# Side-chain swaps in a minibinder against Kurthia acylphosphatase

A protein surface that mixes charged, polar and nonpolar groups poses a problem of exchange: a binder must displace water and offer each group it covers a suitable replacement. The site considered here, on acylphosphatase from Kurthia, presented such a mixture along a β-strand and a neighboring helix.

Target sequence: MGRLSKWRDDYIVWHANRAQLPPYFEGEHCTQKIRFSGRVQNVGFRLELATLAKRLPLTGTVYNLENGDVEAILQGPSTAIHYVIAHMHQLKRAKVKKITSYELSPIAATKFDITPS

Starting 75-residue minibinder: MSDKKLNFTGSQIIEFDFEANTLTLTLSTTSGGEEFEYTFIVPADNFEETLENIEALKDEARLRLFQKVEEHAAQ

Predicted starting complex, target first:
């Protein structure tokens, strides 16, 4: 069981690292809370998002909600935030049915973390 | 373009619904002690194109909210 989980995690990290990133990101620095609804839990969604976000000028976190949604707080250039959102929408292992976002005041986060749940 | 913003103390909520292929922008503000809200719904068949244009869509929604505030003040 643990070996199969590690192979799954390694695949998810490999997949996220294949994304071609723009050489730089423009846009206003902001903080957004983003909720992804659909079939988004237990498909490596959080690990994919976190792996991608760590390659970008972003701070924040991602976690599961009890209602089956995944929620992320992303802080940085708006174009980097939008890149993550678009990548997660295209993720074939998941089925994103709805994305809701709203702006928050800046947070003190200095890195991007995944919150276990 | 005016850099002046209304005292925008409300919220700006963006929702993409991929079953309906819609973008919903819900904006709210307070002016003269009253609350104003505007919901702006547009087709969003191409998600990435809509996301690229999101700032222009926000600007349009803010204009509609501002017009609503001004029309109320003229009554």
């Amino acid at each position: 069981m643990g070996r199969l989980s590690k192979w799954r995690d390694d695949y998810i990290v490999w997949h996220a690292n294949r994304a071609q990133l723009p050489p730089y990101f423009e846009g206003e620095h902001c903080t957004q809370k983003i909720r992804f609804s659909g079939r988004v839990q237990n498909v490596g969604f959080r690990l994919e998002l976190a792996t991608l976000a760590k390659r970008l000028p972003l701070t924040g976190t991602v976690y599961n909600l009890e209602n089956g949604d995944v929620e992320a707080i992303l802080q940085g250039p708006s174009t980097a935030i939008h890149y993550v959102i678009a990548h997660m929408h295209q993720l074939k292992r998941a089925k994103v049915k709805k994305i809701t976002s709203y702006e928050l005041s800046p947070i003190a986060a200095t890195k991007f973390d995944i919150t276990p749940s | 373009m005016s850099d002046k913003k209304l005292n925008f103390t409300g919220s700006q909520i963006i929702e993409f619904d991929f079953e309906a292929n819609t973008l919903t922008l819900t904006l709210s503000t307070t002016s003269g002690g009253e609350e104003f809200e505007y919901t702006f719904i547009v087709p969003a068949d191409n998600f990435e194109e809509t996301l690229e244009n999101i700032e222009a869509l926000k600007d349009e929604a803010r204009l509609r909210l501002f017009q609503k505030v001004e029309e109320h003040a003229a009554q």

All structures and effects on binding described here were inferred by computation, not measured. In each trial a script made one or more swaps in the baseline, the best binder design up to that point.

## Trial 1: isoleucine 14 to alanine

Alanine in place of Ile14, on the binder's first strand, was predicted to strengthen binding. Both residues made a backbone hydrogen bond with target Ser101, but binder Gln12 now added one with target Glu103, and binder Ile13 settled against target Tyr102. The smaller side chain may have let the two strands pair over a longer stretch. This design became the baseline.

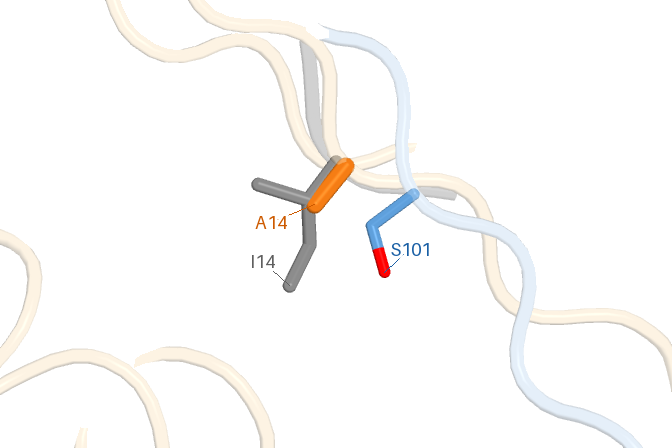
Isoleucine 14 to alanine beside target Ser101, with the old side chain in gray, the new one in orange and the target's residues in blue. These views use one predicted model apiece and draw its polar contacts as dashes; the discussion ignores those that don't recur across predictions.

## Trial 2: phenylalanine 16 to methionine

Swapping Phe16, on the same strand, for methionine was expected to reduce affinity. Met16 kept the backbone hydrogen bond to target Ile99 and also leaned against that residue, while the binder's helix gained contacts with target His82 and Ala86. These additions did not explain the result, and Phe16 stayed.

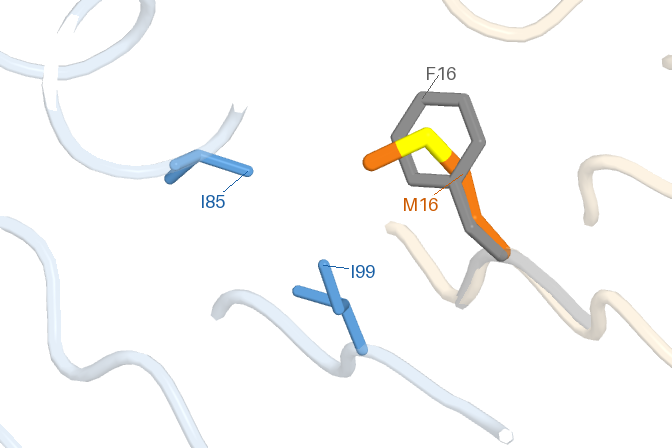
Phenylalanine 16 to methionine, with target Ile85 and Ile99.

## Trial 3: glutamate 15 to threonine, phenylalanine 47 to alanine, glutamate 55 to lysine

Together, Thr15 in the first strand and Ala47 and Lys55 in the helix were predicted to weaken binding. Thr15 still touched target Lys98 but traded the salt bridge for a hydrogen bond to target Thr100. Where Phe47 had covered target Ile85 and His89, alanine only grazed His89. Position 55 had no lasting contact either way. Lost charge pairing or lost nonpolar surface could have been responsible, and the set was dropped.

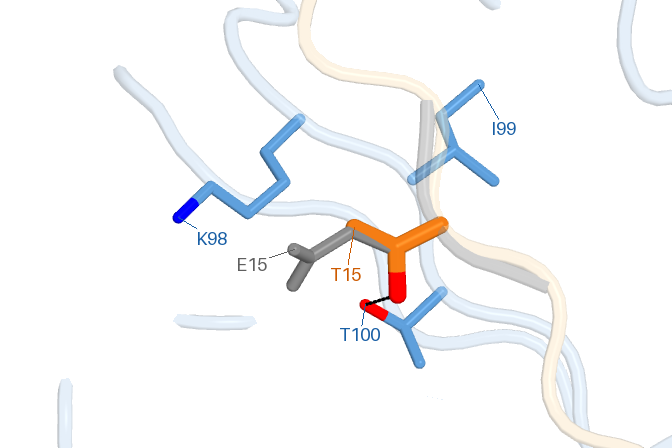
Glutamate 15 to threonine, with target Lys98, Ile99 and Thr100.

## Trial 4: asparagine 7 to lysine, isoleucine 13 to threonine, phenylalanine 18 to leucine

The combination of Lys7, Thr13 and Leu18 left predicted affinity about the same. Loop position 7 stayed free of the target, and Thr13 still met target Tyr102. Leu18, in the loop after the first strand, kept phenylalanine's contacts with target His89, Val96, Lys97 and Ile99, suggesting that another nonpolar residue could serve there. Target Lys98 lost both its contact with position 18 and its salt bridge to binder Glu15. The baseline stood.

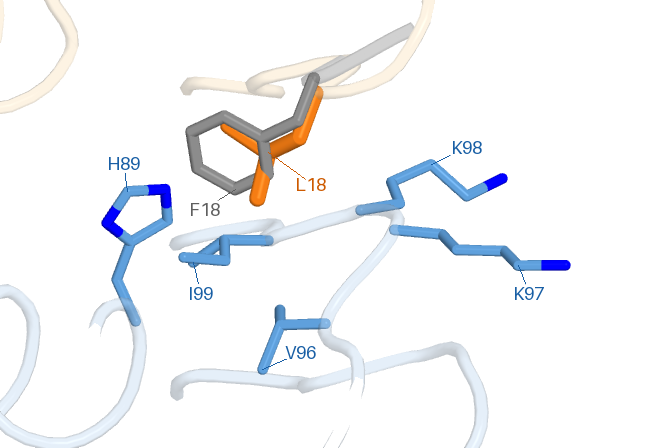
Phenylalanine 18 to leucine, with target His89 and Val96 through Ile99.

## Trial 5: lysine 5 to isoleucine

Isoleucine at loop position 5 was expected to make little difference to affinity. Neither it nor the original lysine engaged the target consistently. The backbone hydrogen bond between binder Gln12 and target Glu103 disappeared without evident cost. The swap was not kept.

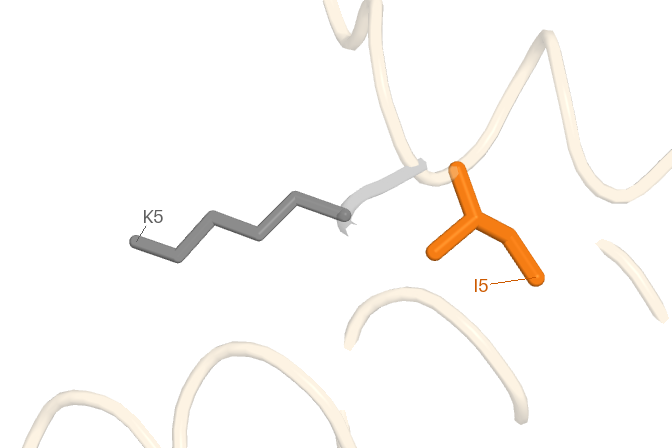
Lysine 5 to isoleucine, with the old binder laid onto the new pose and no target residue near enough to draw.

## Trial 6: phenylalanine 16 to tyrosine

With tyrosine replacing Phe16, predicted binding was essentially unchanged. Like methionine, tyrosine preserved the backbone hydrogen bond to target Ile99 and added packing there. Their different outcomes suggested that an aromatic ring mattered more than the extra contact. The baseline retained Phe16.

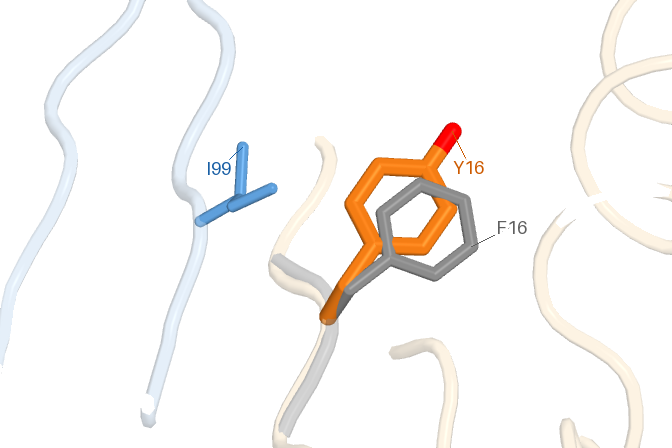
Phenylalanine 16 to tyrosine, with target Ile99.

## Trial 7: phenylalanine 40 to methionine

Methionine in place of Phe40, on the binder's third strand, was expected to enhance affinity. Neither residue held a contact with the target, so the interface offered no explanation. A flexible side chain might have eased the binder's own packing. Met40 joined Ala14 in the baseline.

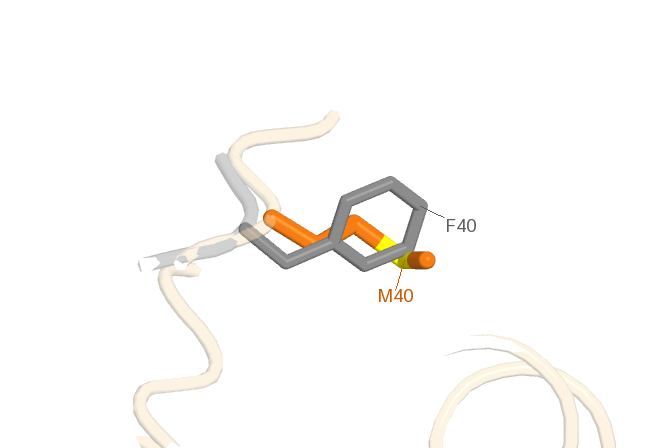
Phenylalanine 40 to methionine, with no target residue near enough to draw.

## Trial 8: glutamate 55 to aspartate

Shortening Glu55 in the binder's helix to aspartate had no clear effect on predicted binding. Glutamate had rested against target His82, whereas aspartate, with the same charge and less reach, only brushed target Ser78. That His82 contact seemed to contribute little. Glu55 remained.

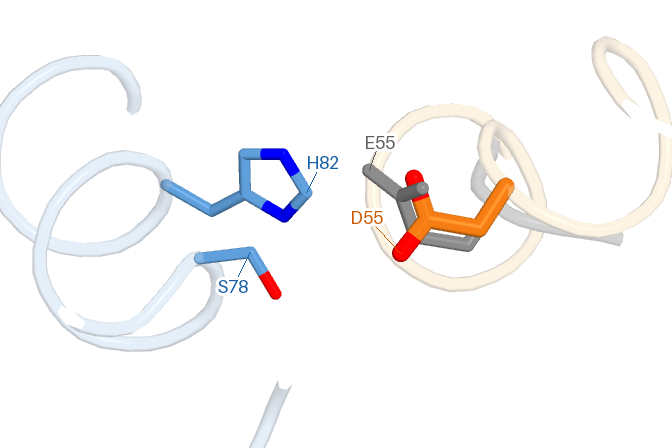
Glutamate 55 to aspartate, with target Ser78 and His82.

## Trial 9: glutamine 12 to isoleucine, phenylalanine 18 to glutamine, leucine 51 to isoleucine

Introducing Ile12, Gln18 and Ile51 was expected to reduce affinity. Ile12 on the strand kept the contacts with target Glu103, and Ile51 on the helix kept those with target His82 and Ile85. Gln18 held on to target Lys97 and hydrogen-bonded to target His89, but gave up the ring's packing against His89, Val96, Lys98 and Ile99. A polar amide was plausibly a poor cover for that patch, although the swap was not tested alone. None was carried forward.

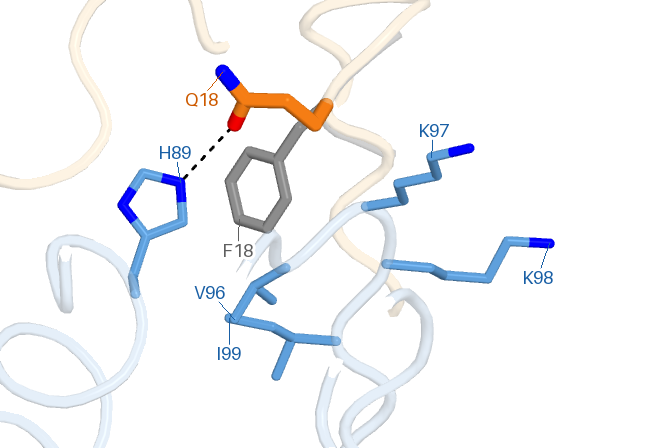
Phenylalanine 18 to glutamine, with target His89 and Val96 through Ile99.

## Trial 10: phenylalanine 18 to aspartate, leucine 51 to lysine, valine 69 to leucine

Asp18, Lys51 and Leu69 were jointly predicted to weaken binding greatly. The binder could not be placed reliably on the target, leaving the new contacts unknown. Val69, in the helix, had made no stable target contact, but Phe18 and Leu51 had both covered nonpolar surface, where charges would probably be costly to bury. The baseline was unchanged.

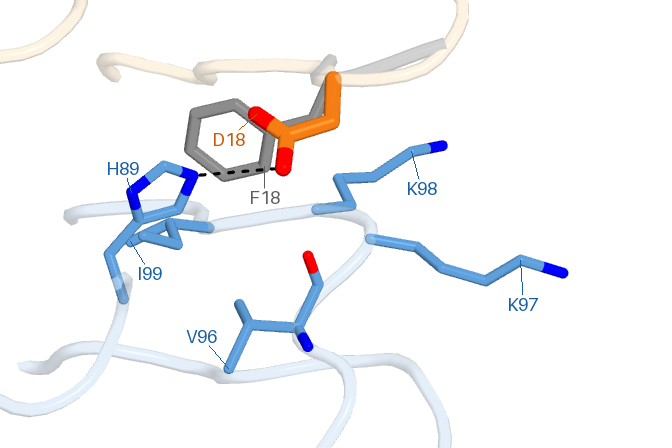
Phenylalanine 18 to aspartate, with target His89 and Val96 through Ile99.

## Trial 11: threonine 9 to serine, alanine 20 to glutamate, glutamate 48 to isoleucine

Weaker binding was predicted for Ser9 and Glu20 in the loops combined with Ile48 in the helix. Neither loop position engaged the target before or after. Glu48 had skimmed target Ala86 and Gln90, and isoleucine sat more fully on Ala86. Elsewhere, a salt bridge between binder Lys58 and target Glu103 was lost, which may have outweighed the added packing. No single swap could be blamed, and the set was discarded.

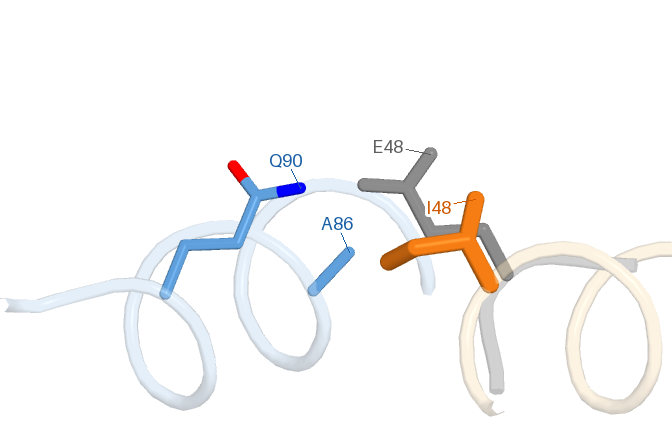
Glutamate 48 to isoleucine, with target Ala86 and Gln90.

## Trial 12: isoleucine 13 to lysine, glutamate 48 to isoleucine, arginine 62 to lysine

Lys13 in the first strand, with Ile48 and Lys62 in the helix, was expected to enhance affinity. The long lysine at 13 lay across target Thr100 as well as Tyr102, Ile48 again met target Ala86, and position 62 stayed clear of the target. Broader packing may have helped, but Ile48 had now appeared in sets with opposite outcomes, and credit could not be divided. All three entered the baseline.

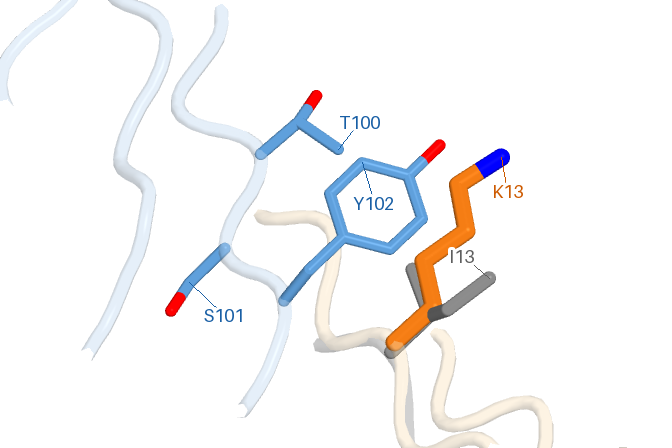
Isoleucine 13 to lysine, with target Thr100, Ser101 and Tyr102.

## Trial 13: phenylalanine 16 to leucine

Replacing Phe16 with leucine was predicted to weaken binding. The backbone hydrogen bond to target Ile99 survived, while target Ala86 exchanged its contact with binder Ile48 for one with binder Phe47. Taken with methionine and tyrosine, leucine pointed to a preference for an aromatic ring, perhaps as a support for the binder's helix. Phe16 was kept.

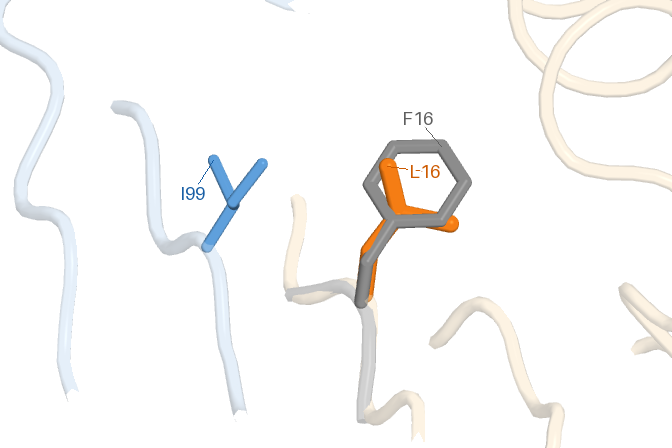
Phenylalanine 16 to leucine, with target Ile99.

## Trial 14: leucine 51 to lysine

On its own, lysine at helix position 51 was expected to reduce affinity sharply. Leucine had lain against target His82 and Ile85, whereas lysine met target Ser78, Thr79 and His82. Binder Phe47 also lost its hold on target Ile85 and His89. The charge apparently avoided the nonpolar patch and disturbed the fit between the helices, which a salt bridge gained between binder Glu19 and target Lys97 did not offset. Leu51 stayed.

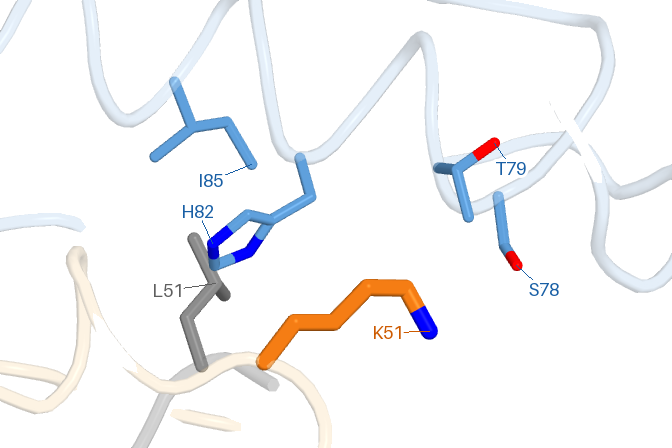
Leucine 51 to lysine, with target Ser78, Thr79, His82 and Ile85.

## Trial 15: aspartate 17 to glutamate

Lengthening Asp17, on the first strand, to glutamate left expected affinity much as it was. A glancing contact with target Lys97 gave way to packing against target Lys98, but no salt bridge formed, which may explain the lack of benefit. The swap was not adopted.

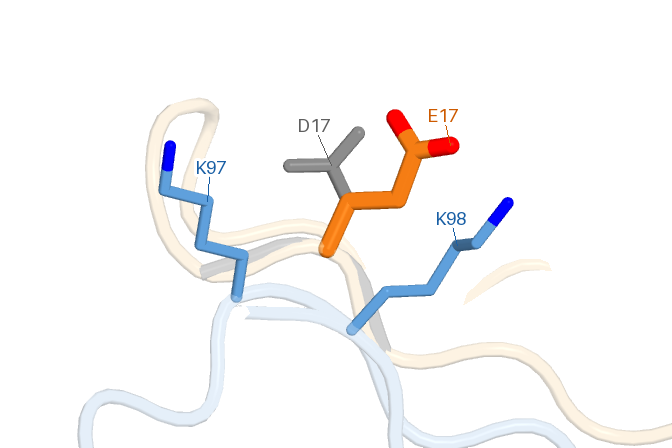
Aspartate 17 to glutamate, with target Lys97 and Lys98.

## Trial 16: glutamate 15 to lysine

Lysine in place of Glu15, on the first strand, was predicted to weaken binding severely. Glutamate had formed a salt bridge with target Lys98, and no dependable arrangement of the complex emerged after the swap. Because that bridge had vanished in trial 4 without a net penalty, repulsion between the lysines seemed a likelier cause than its loss alone. The baseline kept Glu15.

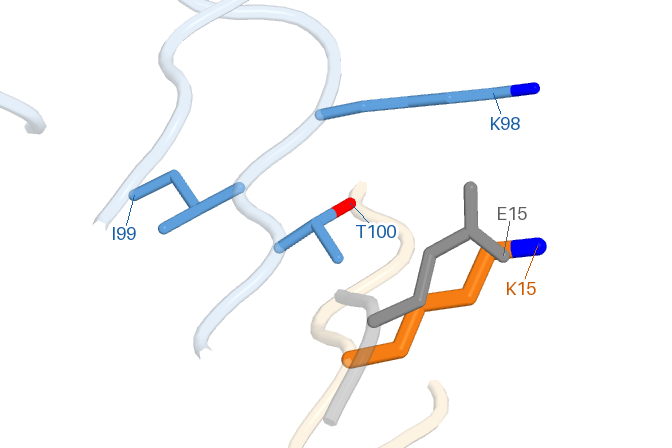
Glutamate 15 to lysine, with target Lys98, Ile99 and Thr100.

## Trial 17: phenylalanine 18 to tryptophan

A large reduction in affinity was expected when tryptophan replaced Phe18 in the loop. Trp18 retained most of the old contacts and added a hydrogen bond to target His89, but no longer touched target Val96. This modest change hardly accounted for so large an effect, though the bulkier ring may have seated poorly. The swap was rejected.

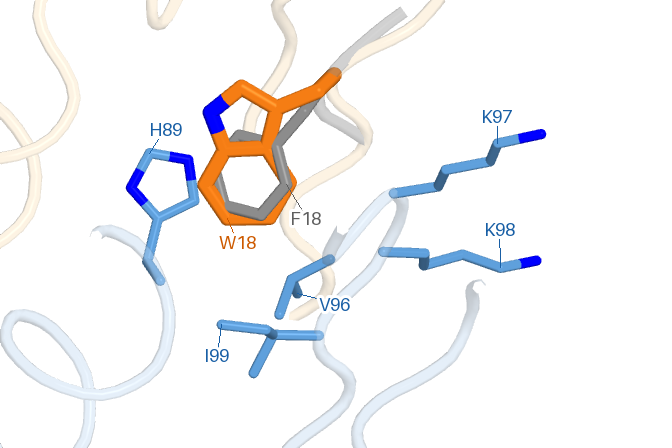
Phenylalanine 18 to tryptophan, with target His89 and Val96 through Ile99.

## The final design and what the predictions favored

The best design came from trial 12 and was predicted to bind far more strongly than the start, with a confidently modelled interface. It carried isoleucine 13 to lysine, isoleucine 14 to alanine, phenylalanine 40 to methionine, glutamate 48 to isoleucine and arginine 62 to lysine.

Final sequence: MSDKKLNFTGSQKAEFDFEANTLTLTLSTTSGGEEFEYTMIVPADNFIETLENIEALKDEAKLRLFQKVEEHAAQ

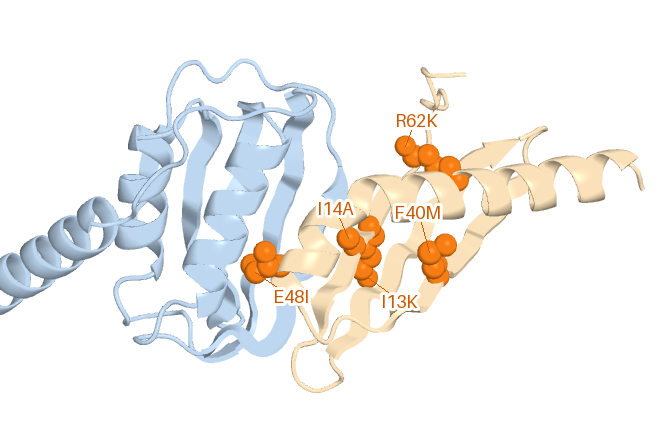
The whole final complex, with the target in pale blue, the binder in pale orange and the side chains that differ from the start as orange spheres.

The predictions favored a binder that paired with the target's strand, through backbone hydrogen bonds from binder positions 12, 14, 16 and 18 to target Glu103, Ser101, Ile99 and Lys97, respectively. Along this stretch they preferred a small residue at 14, an acidic one at 15 facing target Lys98, and an aromatic one at 16. Position 18 suited a medium-sized nonpolar side chain, either phenylalanine or, in one combination, leucine.

Against the target's helix, they favored nonpolar binder residues, with Phe47 and Leu51 covering target His82, Ile85 and His89. Binder Lys13, Ile48 and Lys62 were supported only as a group, and Met40 appeared to help indirectly. Salt bridges from binder Lys5 and Lys58 to target Glu28 and Glu103 were present in the final model, but their value was not established.

The clearest things to avoid, according to the predictions, were lysine at 15 or 51, tryptophan at 18, and methionine or leucine at 16. Glutamine or aspartate at 18 and alanine at 47 were also disfavored, though each was tried only alongside other swaps.